The binder covers a patch of the target made mostly of helix, where acidic side chains sit among polar and hydrophobic ones, bordered by loop residues and a tryptophan from a strand. The target is an Immunity protein 40 domain-containing protein from Pseudomonadota, possibly a single domain of it, and the binder is a nanobody.

Target sequence: MTFLPPELALQSISHREIVLPLNAAIEAVDYFASKQIHILGWEGWILAEDGRVGHGSAPQGTTNLEDLSPLDAAELCRQTIPIAAREWSRDHPDSTDRLHFCITILCEPVPKIART

Starting nanobody: QLQLQESGPGLVKPSETLSLTCTVSGGSISHIVYYWGWIRQPPGKGLEWIGHILLSEYPEYNPSLENRVTISVDTSKNQFSLKLSSVTAADTAVYYCARTYVLNPKRTHRGQGTLVTVSS

Modelled complex:
């Protein structure tokens, strides 16, 4: 989780993907916007009570945001993630599953342009 | 109560530009979570997606039409428009404007529709 502050990275339920609960997901979106890191989309993930992780009944989210500016992509995510969370909770009132948000960003192993 | 109302000429001559406007009431066209778009139905045929626009700035068009289509937004009038150039008789259809929720395309609200006939 090389692109997040440690306190956000530790909340991810995946070592390979950025998969965060609602509040941390919004913080991550705001962080990426502040760094002009391009968010390419988000999708819902479920952590089941028994520890299984998967897409399950989770919202599908948004994808293919590469044509938007980094700030517009972040704003779309900031607006849609809470709506999806609220709608998912309404539609699954008896569920013990815990909704998470997998956030995909544009990774460039070299901007190191930021170092140039 | 969101309402979408199509307006424009019902008759267009071949080779000219079809121009329609959708007036939105009961909601804001600037709302970020919606696509604003156009669909048409030629007589006796199924619905065909023409295109939509996100954030007044990010259009996407049906590839079969993209060379002839422009969708634009006038936020001050709460309206968006369709221009389809170089029309032929094949473009005769009922045209609908539509609002589609970005998280679920089945959540689409469309207008009443307007018939546009391409004829000499």

Numbering is sequential along each chain and follows no antibody scheme. Each step makes substitutions in the incumbent, the best design so far, and is compared with it. All structures and outcomes here are computed, and only experiments could confirm them.

## Step 1: Y101L

Can leucine stand in for the binder's Y101 in CDR3?

Y101L underperforms the starting design in silico. The tyrosine only grazes target I83 and E87, yet the leucine variant cannot be placed reliably on the target. Such light contacts do not explain the loss.

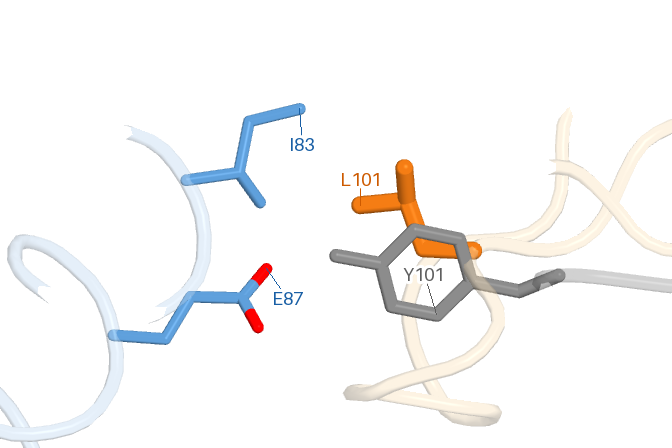
Y101L beside target I83 and E87, with the old side chain gray, the new one orange and target residues blue. These views use one predicted model apiece and draw its polar contacts as dashes; the text counts only contacts that most of the models share.

## Step 2: I32K+L54V

What happens with a lysine in CDR1 and a shorter side chain in CDR2?

I32K+L54V is expected to hurt. In the incumbent, I32 rests on target E75, L76 and Q79, and L54 on target L68. The variant has no dependable pose. Either substitution could thin the nonpolar packing, but their effects cannot be separated.

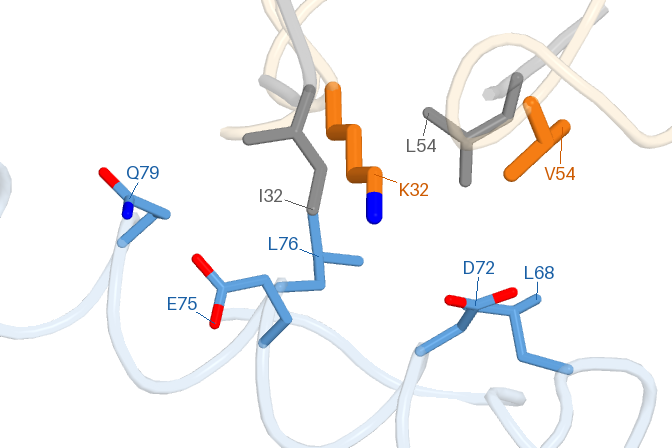
I32K+L54V laid onto the incumbent's pose, near target L68, D72, E75, L76 and Q79.

## Step 3: Y58K

How does lysine fare in place of Y58 in CDR2?

Y58K scores below the incumbent. The tyrosine lies against target D67, L68 and D72, hydrogen bonding to D72 and the S69 backbone. Lysine's placement is uncertain, but a positive charge near the aspartates apparently cannot replace the ring and hydroxyl.

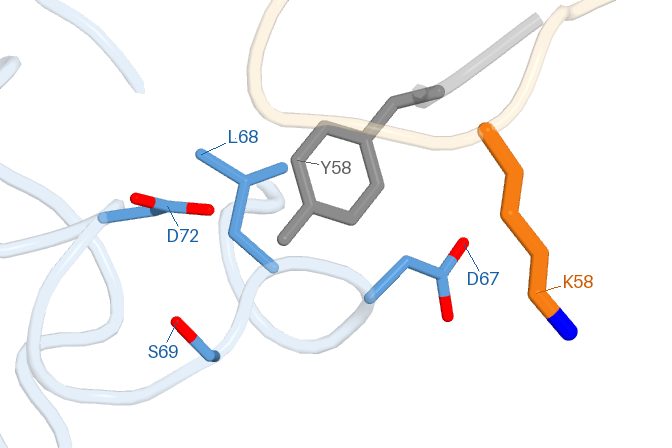
Y58K overlaid on the incumbent's pose, with target D67, L68, S69 and D72.

## Step 4: Y101M

Does flexible methionine suit binder position 101?

Y101M is predicted to destabilize the complex. The light touch on target I83 and E87 gives way to an unresolved binding mode. Since leucine also fell short, the position may prefer an aromatic ring, perhaps to support CDR3.

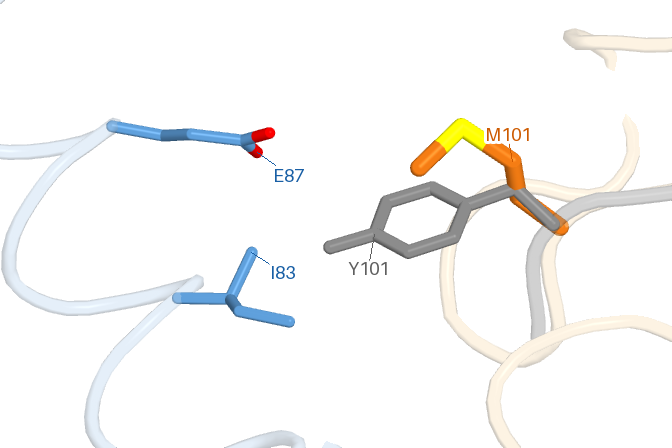
Y101M superposed on the incumbent's pose, beside target I83 and E87.

## Step 5: L103E+R107Y

What if CDR3 gains an acid and trades arginine for tyrosine?

L103E+R107Y is predicted to be damaging. The binder's L103 nestles against target W42, G61 and T80, while R107 forms a salt bridge with target E87. No trustworthy pose emerges. Burying a charge and removing the bridge are both plausible costs.

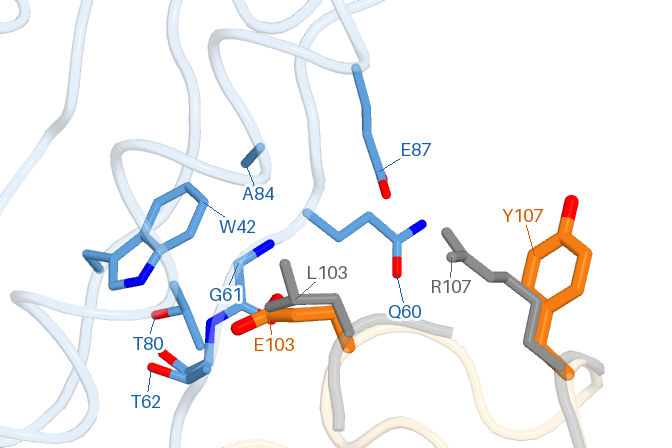
L103E+R107Y laid onto the incumbent's pose, with target residues including W42, G61, T80 and E87.

## Step 6: L55M

What does methionine do in place of L55 in CDR2?

L55M outperforms the starting design in silico by a wide margin and becomes the incumbent. Both side chains lie against target D72, but the binder's Y101 now also packs against target E87 and hydrogen bonds to it. Unbranched methionine may let the whole nanobody settle more comfortably, though the local contacts do not explain so large a gain.

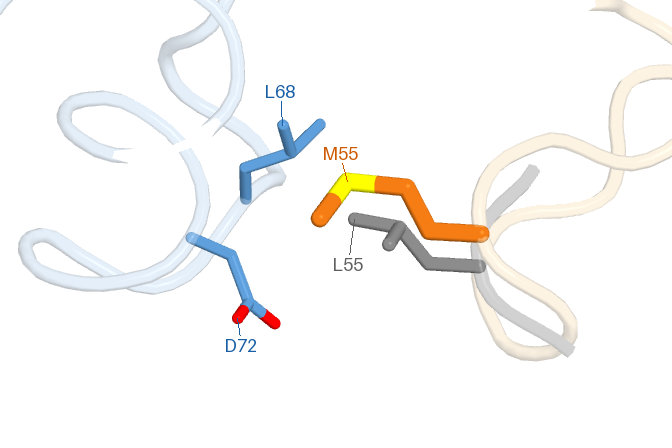
L55M next to target L68 and D72.

## Step 7: I32T+Y101F

How does the binder respond to gaining a hydroxyl at 32 and shedding one at 101?

I32T+Y101F scores far below the new incumbent, and its pose is undetermined. Threonine offers less nonpolar surface to target E75, L76 and Q79, and phenylalanine cannot hydrogen bond to target E87. This step alone cannot say which matters.

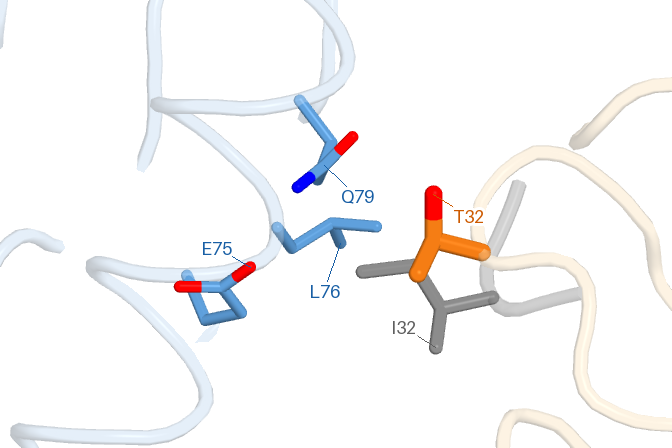
I32T overlaid on the incumbent's pose, with target E75, L76 and Q79.

## Step 8: V33F

What comes of replacing V33 in CDR1 with phenylalanine?

V33F is expected to hurt. Valine touches target T80 in the incumbent, whereas the ring reaches Q79, T80 and I83. Broader contact does not guarantee a better fit, and the bulk may disturb the seating of neighboring residues.

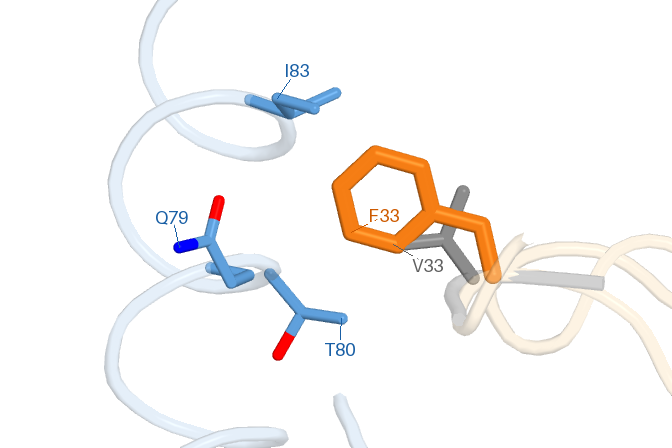
V33F against target Q79, T80 and I83.

## Step 9: L103Y

How does tyrosine compare with leucine at binder position 103?

L103Y is predicted to destabilize the complex severely. Leucine fits among target W42, G61, T80 and A84, while the tyrosine variant finds no convincing arrangement. The site may be too tight for a large ring with a polar tip.

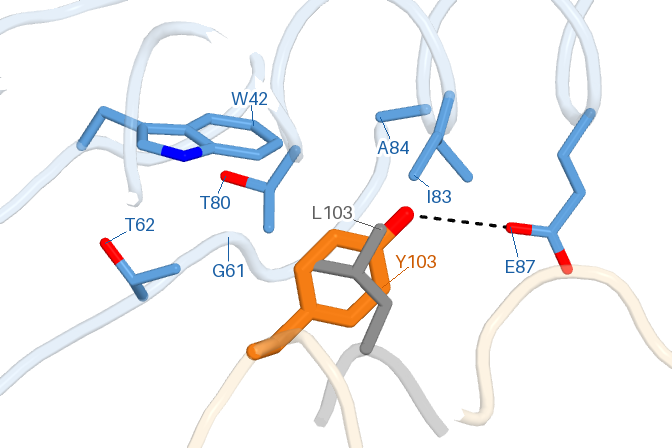
L103Y among target residues including W42, G61, T80 and A84.

## Step 10: I32W+Y58T

What follows from a larger residue at binder position 32 and a smaller one at 58?

In silico, I32W+Y58T underperforms badly, leaving no credible pose. Tryptophan may crowd target E75, L76 and Q79, and threonine is probably too short for tyrosine's hydrogen bonds to target S69 and D72. Either could be responsible.

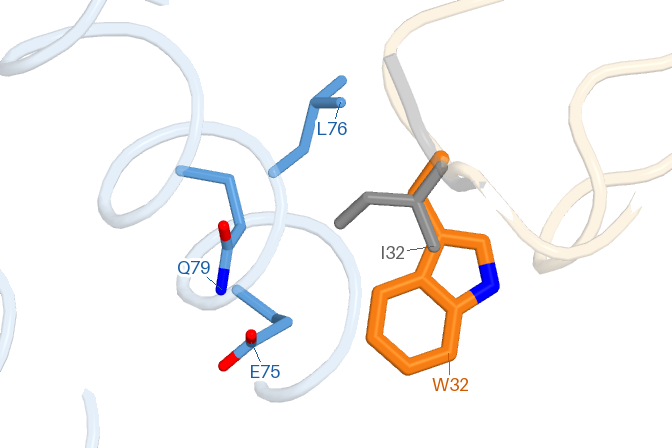
I32W superposed on the incumbent's pose, near target E75, L76 and Q79.

## Step 11: I32R+M55N

Do arginine and asparagine suit these binder positions facing the acidic helix?

I32R+M55N is predicted to be highly damaging. It replaces the nonpolar side chains that meet target E75, L76, Q79 and D72, and the new contacts cannot be assigned. Even acidic residues have carbon surfaces, which may favor hydrophobic partners here.

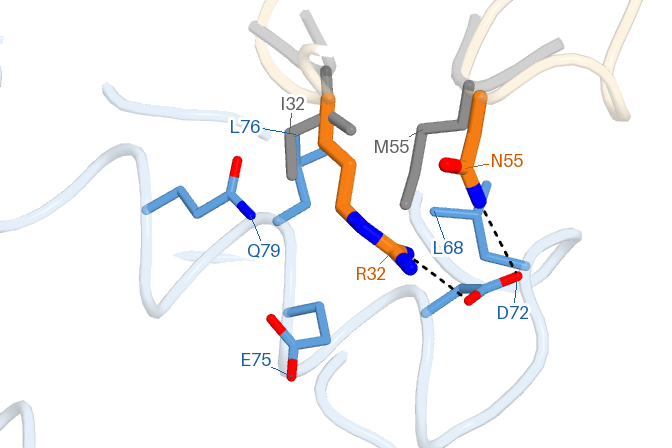
I32R+M55N with target L68, D72, E75, L76 and Q79.

## Step 12: Y58F+L103I

What about conservative substitutions in both CDR2 and CDR3?

Y58F+L103I scores far below the incumbent, with no reliable placement. Phenylalanine lacks the hydroxyl that bonds to target S69 and D72. Isoleucine branches closer to the backbone than leucine and may fit differently beside target W42. Their shares of the loss are unknown.

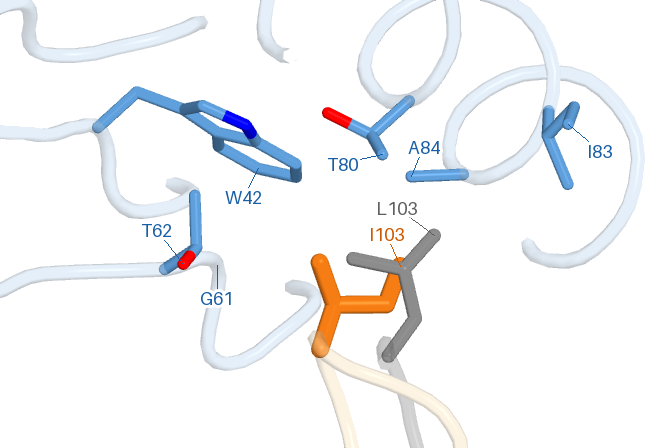
L103I among target W42, G61, T62, T80, I83 and A84.

## Step 13: Y58K+L103Y

How do lysine at binder position 58 and tyrosine at 103 behave together?

Y58K+L103Y is expected to hurt greatly. Each fell short alone, and together they alter the contacts around both target D72 and target W42. The pose is unresolved, with no sign that one compensates for the other.

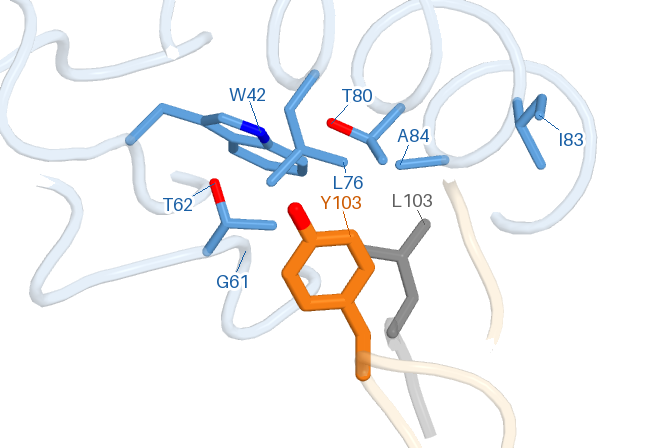
L103Y laid onto the incumbent's pose, with target residues including W42, G61, T80 and A84.

## Step 14: Y101F

What does phenylalanine at binder position 101 do by itself?

Y101F is predicted to be advantageous and joins L55M in the incumbent. The hydrogen bond to target E87 disappears and the ring only brushes I83 and E87, while the binder's V33 gains contact with target Q79. That bond may have been worth little against competition from water. The result also points to I32T, alone or in combination, as the likely liability in step 7.

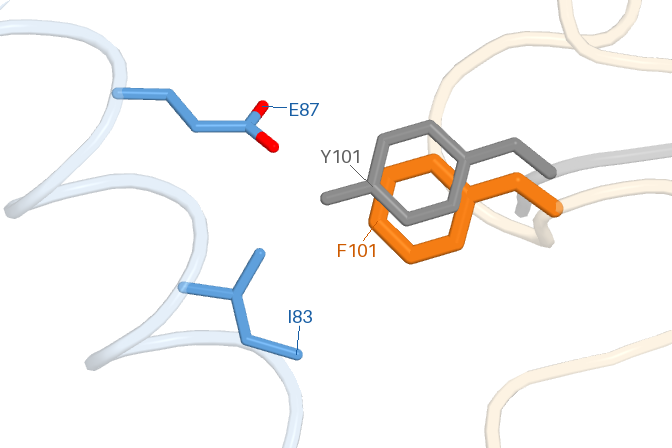
Y101F beside target I83 and E87.

## Step 15: H31D+E57R

What is the effect of adding an acid to CDR1 and reversing a charge in CDR2?

H31D+E57R is predicted to stabilize the complex, and both substitutions are carried forward. The binder's E57 sat near the similarly charged target D72, whereas R57 forms a salt bridge with it. Position 31 makes no lasting target contact before or after. Turning repulsion into attraction is the likeliest explanation, although E57R is not tested alone.

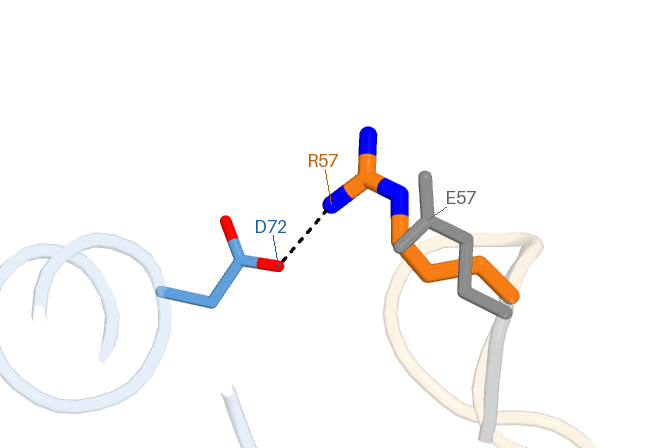
E57R next to target D72.

## Step 16: Y58F

What happens when the binder's Y58 gives up only its hydroxyl?

Y58F underperforms sharply in silico. The ring still lies against target D67, L68 and D72, but the hydrogen bonds to D72 and the S69 backbone are gone. With the packing preserved, those bonds appear to be a major part of tyrosine's contribution.

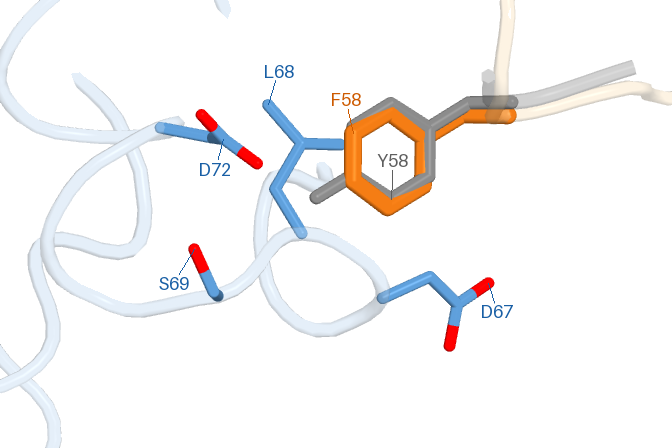
Y58F with target D67, L68, S69 and D72.

## Step 17: L54V+F101Y

How does valine at binder position 54 combine with a return to tyrosine at 101?

L54V+F101Y scores below the incumbent. Valine scarcely reaches target L68, where leucine packed. Y101 regains its hydrogen bond to target E87 and M55 meets target E75, but the binder's V33 loses target Q79, T80 and I83. The lost packing may outweigh the gains, and neither substitution can be singled out.

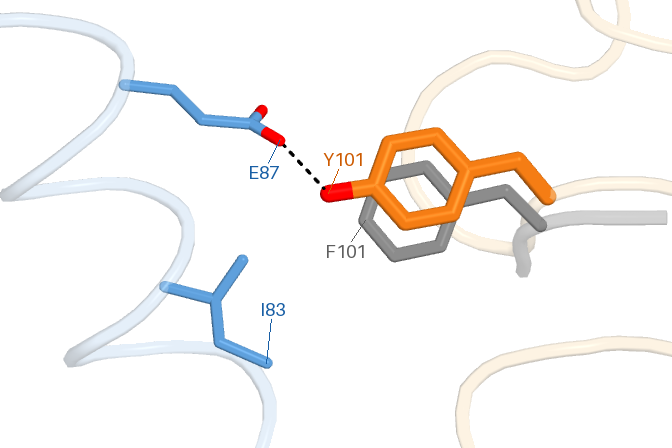
F101Y near target I83 and E87.

## Step 18: Y58W+F101Y

Can tryptophan serve at binder position 58, alongside tyrosine at 101?

Y58W+F101Y is predicted to be damaging. Tryptophan covers target D67, L68, S69 and D72 and keeps a hydrogen bond to D72, but loses the one to the S69 backbone. Again Y101 bonds to target E87 and M55 meets target E75, while V33 loses target Q79 and I83. Both substitutions may contribute to the decline.

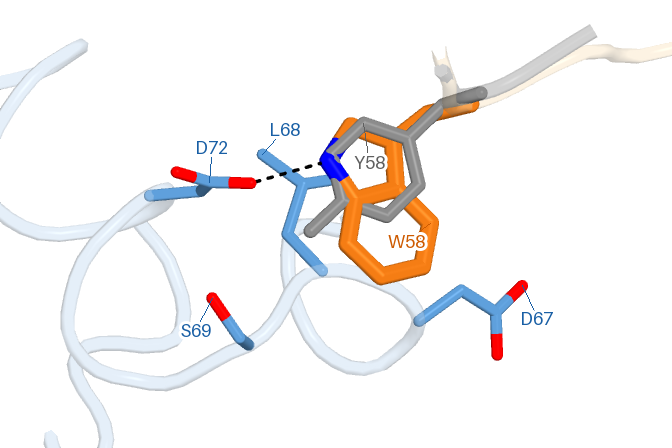
Y58W against target D67, L68, S69 and D72.

## Step 19: Y58R

Does arginine at binder position 58 suit the nearby target aspartates?

Y58R is predicted to destabilize the complex strongly. Arginine touches target L68 and hydrogen bonds to the D67 backbone, but gives up tyrosine's bonds to S69 and D72 and forms no salt bridge. Geometry seems to count for more than charge here.

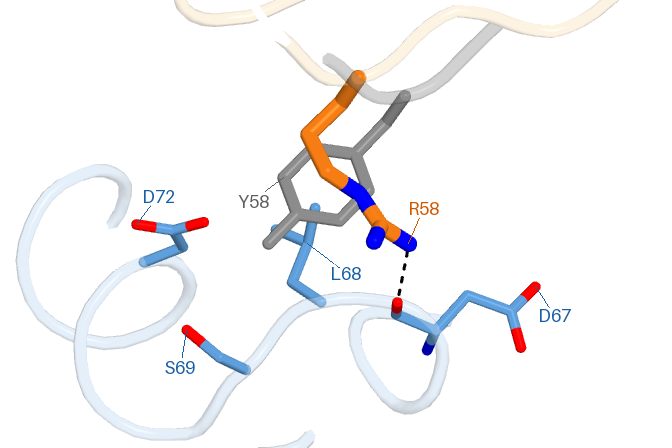
Y58R with target D67, L68, S69 and D72.

## The overall best design

The best design is the incumbent from step 15, carrying H31D+L55M+E57R+Y101F. It scores far above the start, and its interface is predicted with confidence.

Final nanobody: QLQLQESGPGLVKPSETLSLTCTVSGGSISDIVYYWGWIRQPPGKGLEWIGHILMSRYPEYNPSLENRVTISVDTSKNQFSLKLSSVTAADTAVYYCARTFVLNPKRTHRGQGTLVTVSS

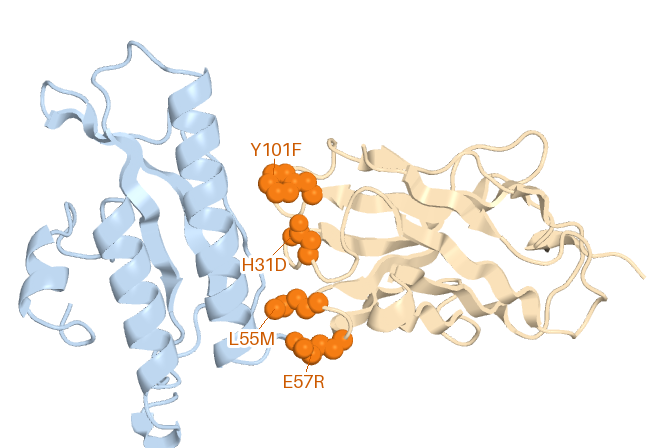
The whole final complex, with the target pale blue, the binder pale orange and side chains that differ from the start as orange spheres.

## What this target wants from a binder

The predictions favor a CDR2 built around target L68, S69 and D72. Binder position 58 does best as tyrosine, whose ring packs while its hydroxyl bonds to S69 and D72. Around it, the preferred residues are leucine at 54 to reach L68, flexible methionine at 55, and probably arginine at 57 in place of an acid beside D72.

Along the target helix, the models favor modest aliphatic side chains in CDR1: I32 against target E75 and Q79, and V33 against target Q79, T80 and I83. The evidence for I32, as for L54 and R107, comes only from paired substitutions. In CDR3, the models favor leucine at 103 against target W42, G61 and T80, phenylalanine at 101, and arginine at 107 to pair with target E87.

The predictions argue against large rings at binder positions 33 and 103, aliphatic residues at 101, and every tested replacement of Y58. They also suggest judging each hydrogen bond separately: changing tyrosine to phenylalanine is expected to help at 101 and to hurt greatly at 58.